# Side-chain recognition between a nanobody and a bacterial N-acetyltransferase

The target is an N-acetyltransferase from a Trueperaceae bacterium.

Target sequence: MSRASSSSEPEVKHNPAQQRFEIVLEEGTAVLVYMKVGDTLIFHHTEVPEALEGKGLASLLAKTGLDFVRENHITAGALCPFVKGYVEKHPEYQDLIKLRH

Starting nanobody, numbered sequentially along the chain: QVQLVESGGGLVQAGGSLRLSCTASGRTSSIYLMAWFRQAPGKERDRVSAIFLKEGIAWYHDSVKGRFTISRDNAKNTVYLQMNSLKPEDTAVYYCAANEPGYSGGQNDAKYWGQGTQVTVSS

Folding the sequences together gives this model.
């Protein structure tokens, strides 16, 4: 099914078995990796292959991951630098962040 | 570049306890996450527990929550796995693993691995 995966828009797939959100393209796979600790998804690693940089994929991954957290009424940890910066620039997600210390 | 050495495995009766240790050496300053995996005969290798070294936040697979405790001693570059209330299904080779930023091998993979230590739980 392809409504979210039309020919020009990348689709974010949630892979719960691998605890990550991913965008799989011919040129490579971009990922946002988490660990679920209690009712919190700890986003600890973001990786976008060099060939895919500059296309907004890390932002799309962060948005999708944080929207998932909101929709499921749980919280998030922003340990990776990209997600930290994303939340600083998008204050609507700050209520989801369970600060770790 | 990073070497991991496990210790503490052995044979124990069900209900018993073991404590595993893993010491990292080499270029350890970039390691941010250490973990224990296990692989039983005929099964895929699975992550059992992990700890974020700076933050001290621990993760546990559901099958071991409440029985296993991961901890770290950053001064010694060592993580421990205290395994209590052991069951025969905990029998496996236990591997220490570590990651540094930029590695994206998936949840059942890691950049650095130890050689493994056998844990056998008899009924």
């Amino acid at each position: 099914m392809s409504r979210a995966s039309s020919s020009s828009e990348p689709e974010v797939k949630h892979n719960p078995a691998q605890q990550r959100f991913e965008i799989v393209l011919e040129e490579g796979t971009a990922v946002l990796v988490y660990m679920k600790v209690g009712d919190t998804l700890i986003f600890h690693h973001t990786e976008v292959p060099e060939a895919l940089e500059g296309k907004g994929l890390a932002s799309l991954l962060a948005k999708t991951g944080l929207d998932f957290v909101r929709e499921n009424h749980i919280t998030a940890g922003a340990l990776c630098p990209f997600v930290k910066g994303y939340v600083e620039k998008h204050p609507e997600y700050q209520d989801l962040i369970k600060l770790r210390h | 570049q990073v070497q991991l050495v496990e210790s503490g495995g052995g044979l124990v009766q069900a209900g018993g306890s073991l404590r595993l240790s893993c010491t990292a050496s080499g270029r350890t300053s970039s390691i941010y996450l250490m973990a224990w995996f296990r692989q039983a005969p005929g099964k895929e290798r699975d992550r059992v527990s992990a700890i974020f070294l700076k933050e001290g936040i621990a993760w546990y697979h559901d099958s071991v929550k409440g029985r296993f405790t991961i901890s770290r001693d950053n001064a010694k570059n060592t993580v421990y796995l205290q395994m209590n209330s052991l069951k025969p299904e905990d029998t496996a080779v236990y591997y220490c693993a570590a990651n540094e930023p930029g590695y994206s091998g998936g949840q059942n993979d890691a950049k650095y691995w130890g050689q493994g230590t056998q844990v056998t739980v008899s009924s």

Every complex described here is a computed model, and every binding outcome is a prediction drawn from such models, not a measurement.

## CDR2 and the flanks of CDR3

The first step combines two swaps in the binder, A50M in CDR2 and G106K in CDR3. It seems from the prediction that this variant binds less strongly than the starting design, which remains the baseline. Binder A50 rests against target M35, while G106 only grazes target Q18 and R20. The variant has no reliable pose, so its contacts cannot be read. A methionine may crowd the space where alanine fits, but this step cannot separate the two swaps.

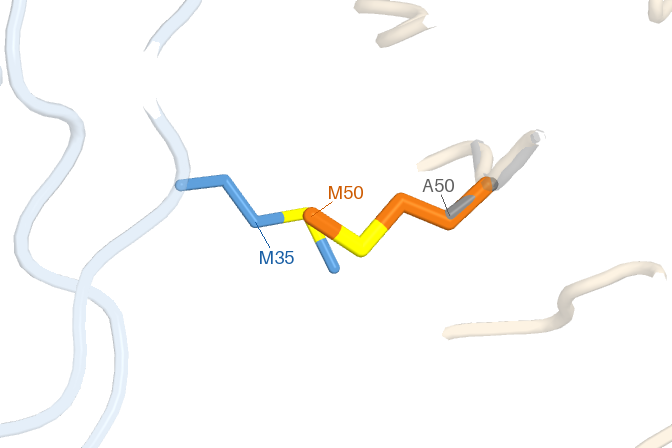
A50M beside target M35, with the variant laid onto the earlier pose, the old side chain gray, the new one orange and the target blue. Here and below, any dashes link polar atoms that lie close in one sampled model; the discussion ignores those that don't recur across predictions.

The next step pairs G106K with another CDR3 swap, E100Q. Together they are predicted to make a stronger binder, and both enter the baseline. Binder E100 has no steady partner, whereas Q100 lies against target V33, H44 and H45, and K106 leans on target Q18. Binder Y103 trades a backbone hydrogen bond to target H45 for contact with E47 and P49. A neutral amide is plausibly easier to bury than a carboxylate. Since G106K is tolerated here, A50M becomes the likelier cause of the earlier loss.

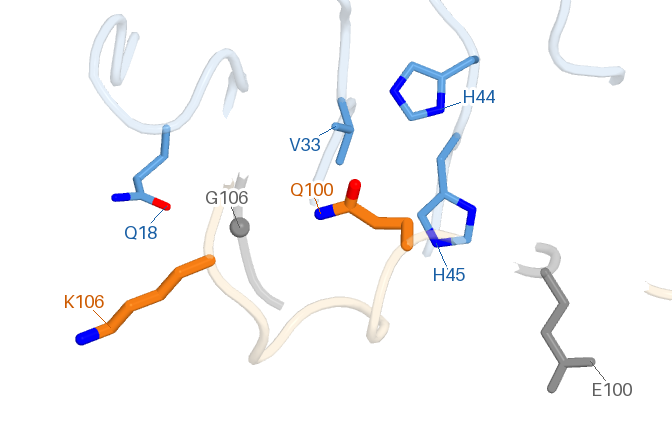
E100Q and G106K with target Q18, V33, H44 and H45, the old binder laid onto the new pose.

F52Y adds a hydroxyl to a ring in the binder's CDR2. The modelled interface is likely far worse than that of the baseline, so phenylalanine stays. F52 nestles among target M35, I42, H44 and L79, a largely nonpolar group. Tyrosine still meets H44 and L79 and hydrogen-bonds to the H44 backbone, but it loses M35 and I42, and the binder adopts a different pose. The site apparently cannot house the hydroxyl without rearranging.

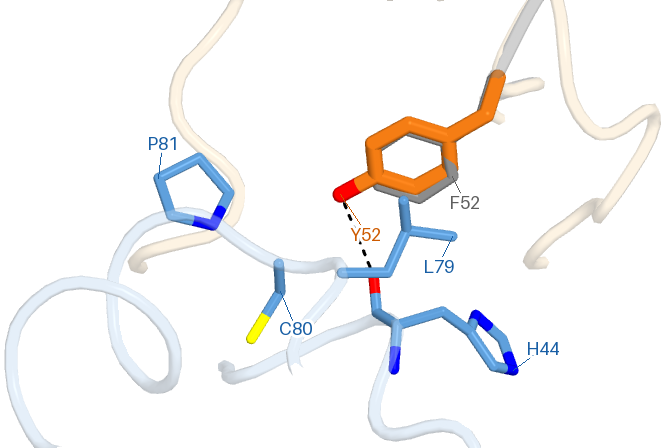
F52Y with target H44, L79, C80 and P81, the old binder laid onto the new pose.

## CDR3 and CDR1 along the target's strands

S104P places a proline in the binder's CDR3. Predicted binding by this variant surpasses that of the baseline, and the swap is carried forward. S104 has no lasting contact in the baseline, and P104 merely brushes target R20, so direct contact explains little. Proline restricts its own backbone and may hold the loop in a shape that suits the target.

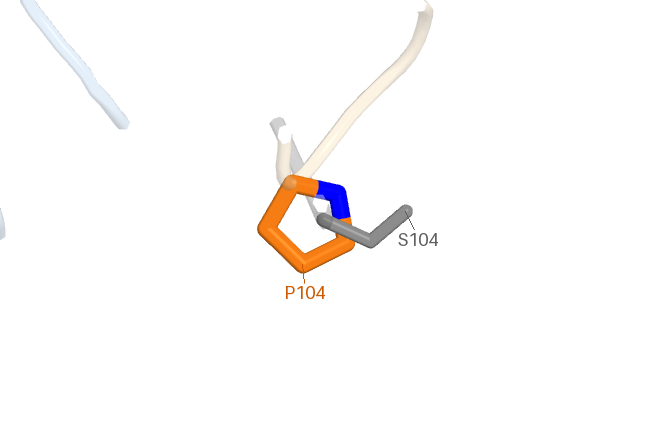
S104P, with no target residue near enough to be drawn.

Q100E returns binder position 100 to glutamate. This variant seems, in the model, to bind less strongly than the baseline, so Q100 is kept. Glutamine sits against target H44, whereas glutamate finds no stable contact. Further along the loop, Y103 stops resting on target T29, and the backbones of G105 and Q107 lose their hydrogen bonds to target R20 and Q18, respectively. Because the two side chains are nearly the same size, this isolated swap suggests that the site prefers an amide to a negative charge.

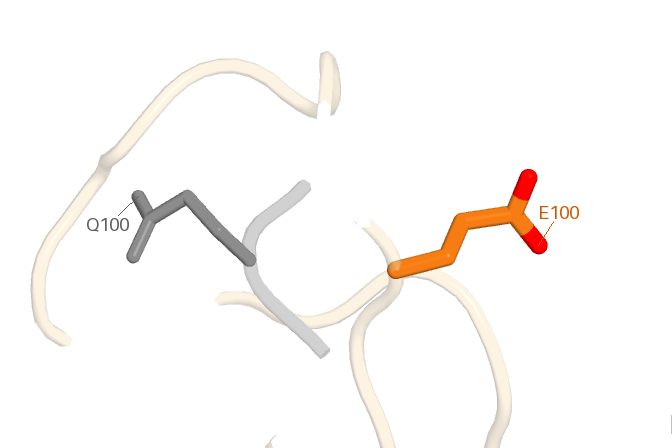
Q100E, with the old binder laid onto the new pose and no target residue near enough to be drawn.

Y32T shortens a side chain in the binder's CDR1. Swapping in threonine is expected to leave a weaker binder, and the baseline stands. Y32 both lies against target H44 and hydrogen-bonds to it, while T32 makes no consistent contact. Threonine also carries a hydroxyl, but it probably lacks the reach to deliver it, and it has no ring to set against the histidine.

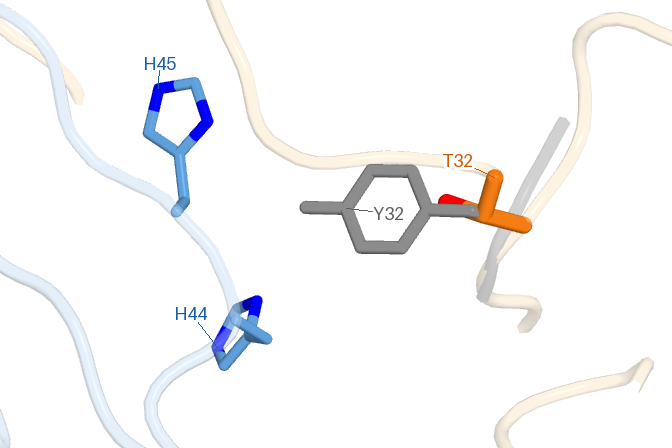
Y32T beside target H44 and H45.

The following step joins L33I in CDR1 to Y103S in CDR3. The computed interface is likely worse than the baseline's, and neither swap is kept. Binder L33 presses on target M35, which isoleucine hardly reaches. Binder Y103 lies across target T29 and E47 and hydrogen-bonds to the side chain and backbone of T29; serine preserves only the bond from its own backbone to E47. Binder W59 also loses its hydrogen bond to the backbone of target K36. Both swaps thin the interface, so neither can be blamed alone.

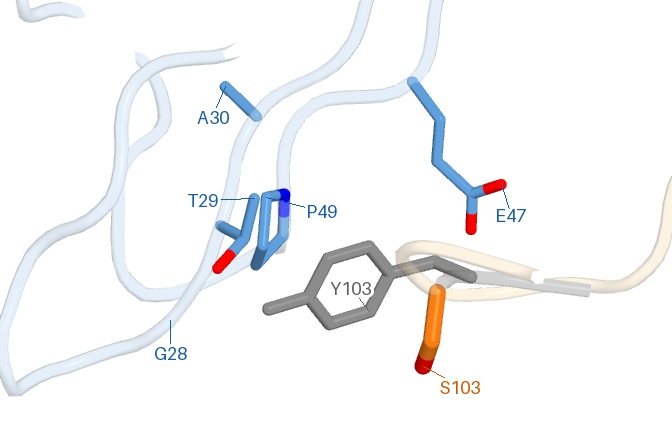
Y103S with target G28, T29, A30, E47 and P49.

## CDR3 beside target Q18

K106A trims the binder's lysine to a methyl group. Predicted binding trails that of the baseline by a wide margin, so the swap is dropped. The local contacts do not explain this, since lysine only skims target Q18 and alanine only skims Q18 and R20. The losses lie elsewhere in CDR3: Q100 leaves target H44, Y103 no longer rests on target T29, and G105 loses its backbone hydrogen bond to target R20. Position 106 may therefore act through the conformation of the loop.

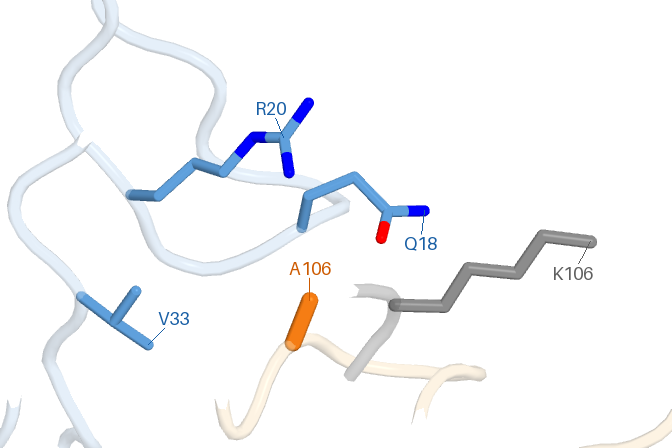
K106A with target Q18, R20 and V33.

Q100E now appears together with Q107Y, also in CDR3. The model suggests that this variant binds less strongly than the baseline, which is unchanged. Binder Y107 reproduces the glutamine's contacts, lying against target Q18 and Q19 with a backbone hydrogen bond to Q18. E100 again fails to hold target H44, and binder Y103 slips off target T29 while gaining a backbone bond to H45. The result resembles that of Q100E alone and says little about the tyrosine.

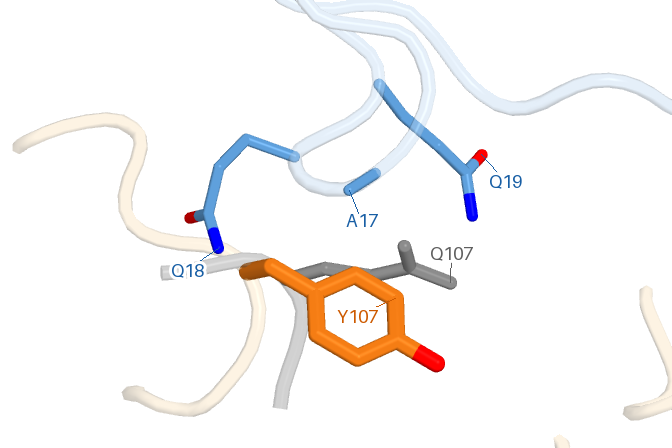
Q107Y beside target A17, Q18 and Q19.

K106G restores the binder's original glycine. This swap is predicted to give a stronger binder, and the variant becomes the baseline. G106 itself scarcely meets target Q18 and R20, but its neighbours gain. The backbone of binder G102 now hydrogen-bonds to target R20 and E47, and binder Q107 bonds to the backbone of target A17 while giving up its packing against Q18. Glycine may allow a backbone geometry that both lysine and alanine resist. Size alone cannot be the rule, because alanine fares far worse than lysine.

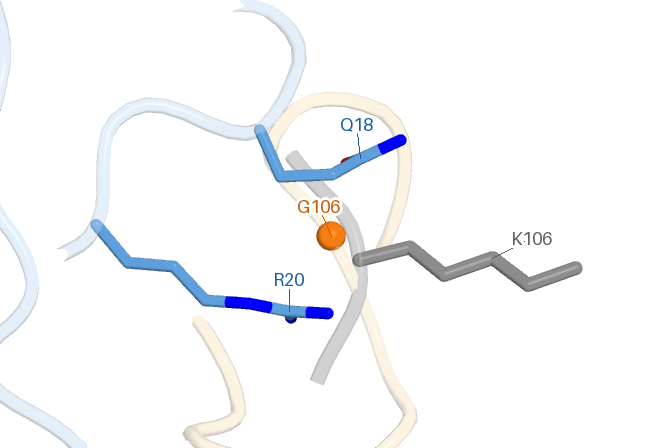
K106G beside target Q18 and R20.

## The CDR2 rim and the middle of CDR3

E55R and A58I together alter the binder's CDR2. The predicted interface is likely far worse than that of the baseline, and both are set aside. R55 keeps the glutamate's contact with target L79 and adds target H101, while position 58 stays at the fringe of target V37. The visible losses are in CDR3, where Q100 parts from target H44 and G102 loses its bonds to target R20 and E47. The local contacts do not reveal which swap causes this distant change.

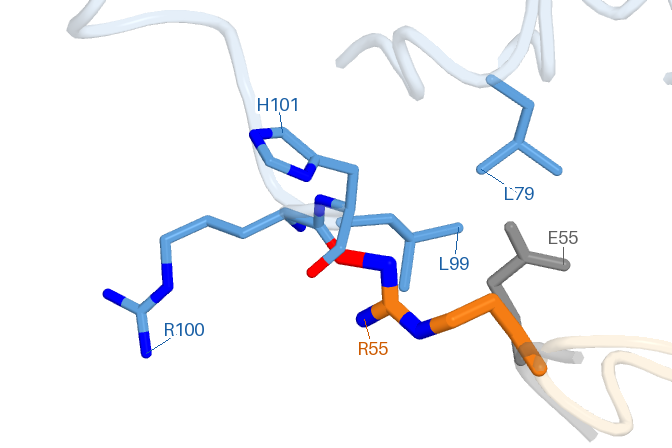
E55R with target L79, L99, R100 and H101.

Y103R exchanges a CDR3 ring for a flexible, charged chain. Computed binding falls short of the baseline's, so tyrosine remains. In this baseline Y103 lies against target R20, T29 and V31, whereas arginine makes only glancing contact with target E47, despite their opposite charges. Binder P104 moves onto T29 and V31, but G102 loses its backbone bonds. The broad ring probably helps seat the neighbouring backbone.

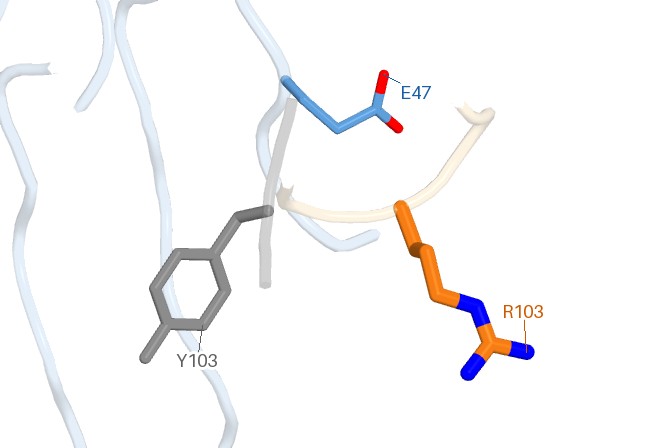
Y103R near target E47, the old binder laid onto the new pose.

G105Q gives a CDR3 glycine a polar side chain. It seems from the prediction that this variant binds far less strongly than the baseline, and it is not adopted. Position 105 keeps its backbone hydrogen bond to target R20, yet binder P104 takes the place of Q100 against target H44, and G102 lets go of target R20 and E47. Making room for the side chain apparently reshapes the loop, and extra contact between binder Q107 and target Q18 does not compensate.

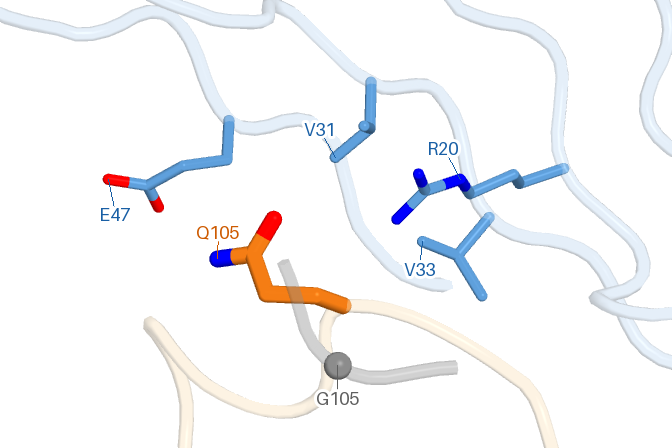
G105Q with target R20, V31, V33 and E47, the old binder laid onto the new pose.

G102R and G105R put two arginines into CDR3. Swapping them in is expected to leave a much weaker binder, so both glycines stay. R102 forms a salt bridge with target E47 and a backbone hydrogen bond to H45, while R105 only grazes target Q18 and R20. The glycines' original backbone bonds vanish, binder Y32 loses target H44, and binder I57 loses target L99. A new charge pair appears unable to repay so wide a disturbance.

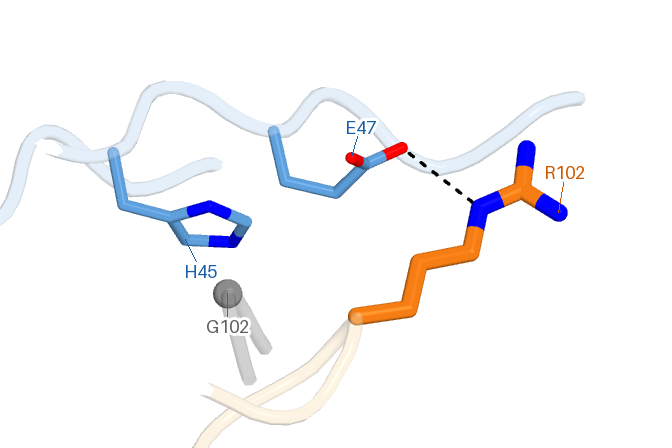
G102R with target H45 and E47, the old binder laid onto the new pose.

P101F and G102D change adjacent CDR3 residues. The modelled interface is likely far poorer than the baseline's, and neither swap is retained. Binder P101 lightly touches target H45, whereas F101 settles against target P81, and D102 has no steady contact to replace the glycine's bonds. The pose shifts, taking binder Q100 off target H44 and Y103 off target R20 and T29. Added bulk, the loss of proline's constraint or an acid near target E47 could each contribute.

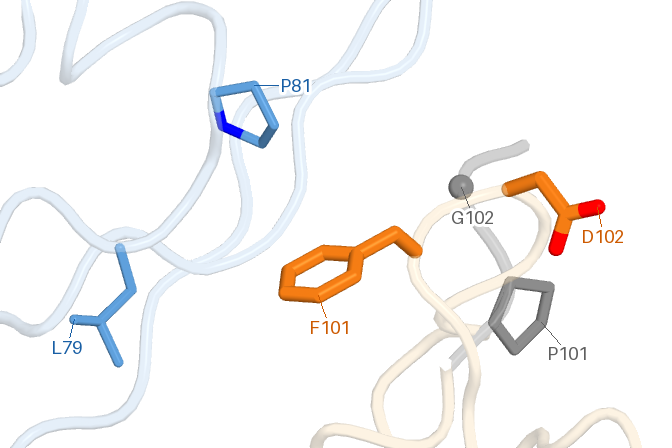
P101F and G102D with target L79 and P81, the old binder laid onto the new pose.

E55M in CDR2 is combined with Q107Y in CDR3. Predicted binding lags far behind that of the baseline, which stands. M55 is only loosely in touch with target L79 and H101, where glutamate rests firmly on L79. Y107 lies against target Q18 and Q19 and bonds backbone to backbone with Q18, but it lacks the glutamine's hydrogen bonds to A17 and Q19. Binder Q100 and G102 also lose their partners. The missing amide may matter, though the two swaps are not separated.

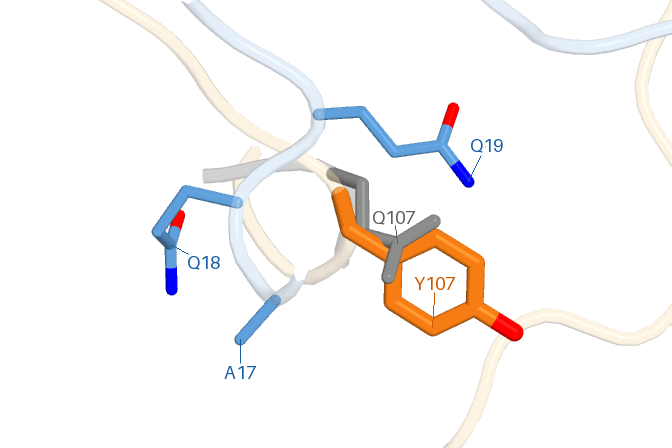
Q107Y with target A17, Q18 and Q19.

## The whole interface

The best design is the baseline reached with K106G. It differs from the start only by E100Q and S104P, yet it is predicted to bind far better, and its interface is modelled with confidence.

Final nanobody: QVQLVESGGGLVQAGGSLRLSCTASGRTSSIYLMAWFRQAPGKERDRVSAIFLKEGIAWYHDSVKGRFTISRDNAKNTVYLQMNSLKPEDTAVYYCAANQPGYPGGQNDAKYWGQGTQVTVSS

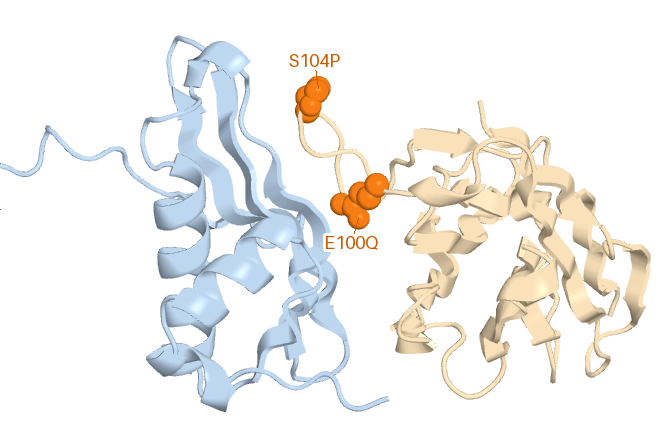
The final complex, with the target pale blue, the binder pale orange and the side chains changed by E100Q and S104P as orange spheres.

## What this target wants from a binder

The predictions favor close, largely nonpolar packing around target M35, supplied by binder L33, A50, F52, W59 and framework R47. F52 also reaches target I42, H44 and L79, and does much better without a hydroxyl. At the rim, binder E55 meets target L79, and I57 meets target V37 and L99. Target H44 is best served by a long aromatic hydrogen-bonding partner at binder position 32 and a neutral amide at 100.

In CDR3, the models favor glycine at 102, 105 and 106, with proline at 104, an arrangement that presents the binder's backbone to target R20 and E47. Binder Y103 supplies a ring for target R20, T29 and V31, and Q107 supplies hydrogen bonds along target A17 to Q19.

The predictions disfavor a negative charge at binder position 100, side chains on those glycines, and removal of the rings at 32 and 103. Bulk at 50 and replacements at 55 are also suspect, though they are tested only in pairs. A new hydrogen bond or salt bridge is best judged by what happens to the rest of the interface, since in these models a local gain often comes with losses elsewhere.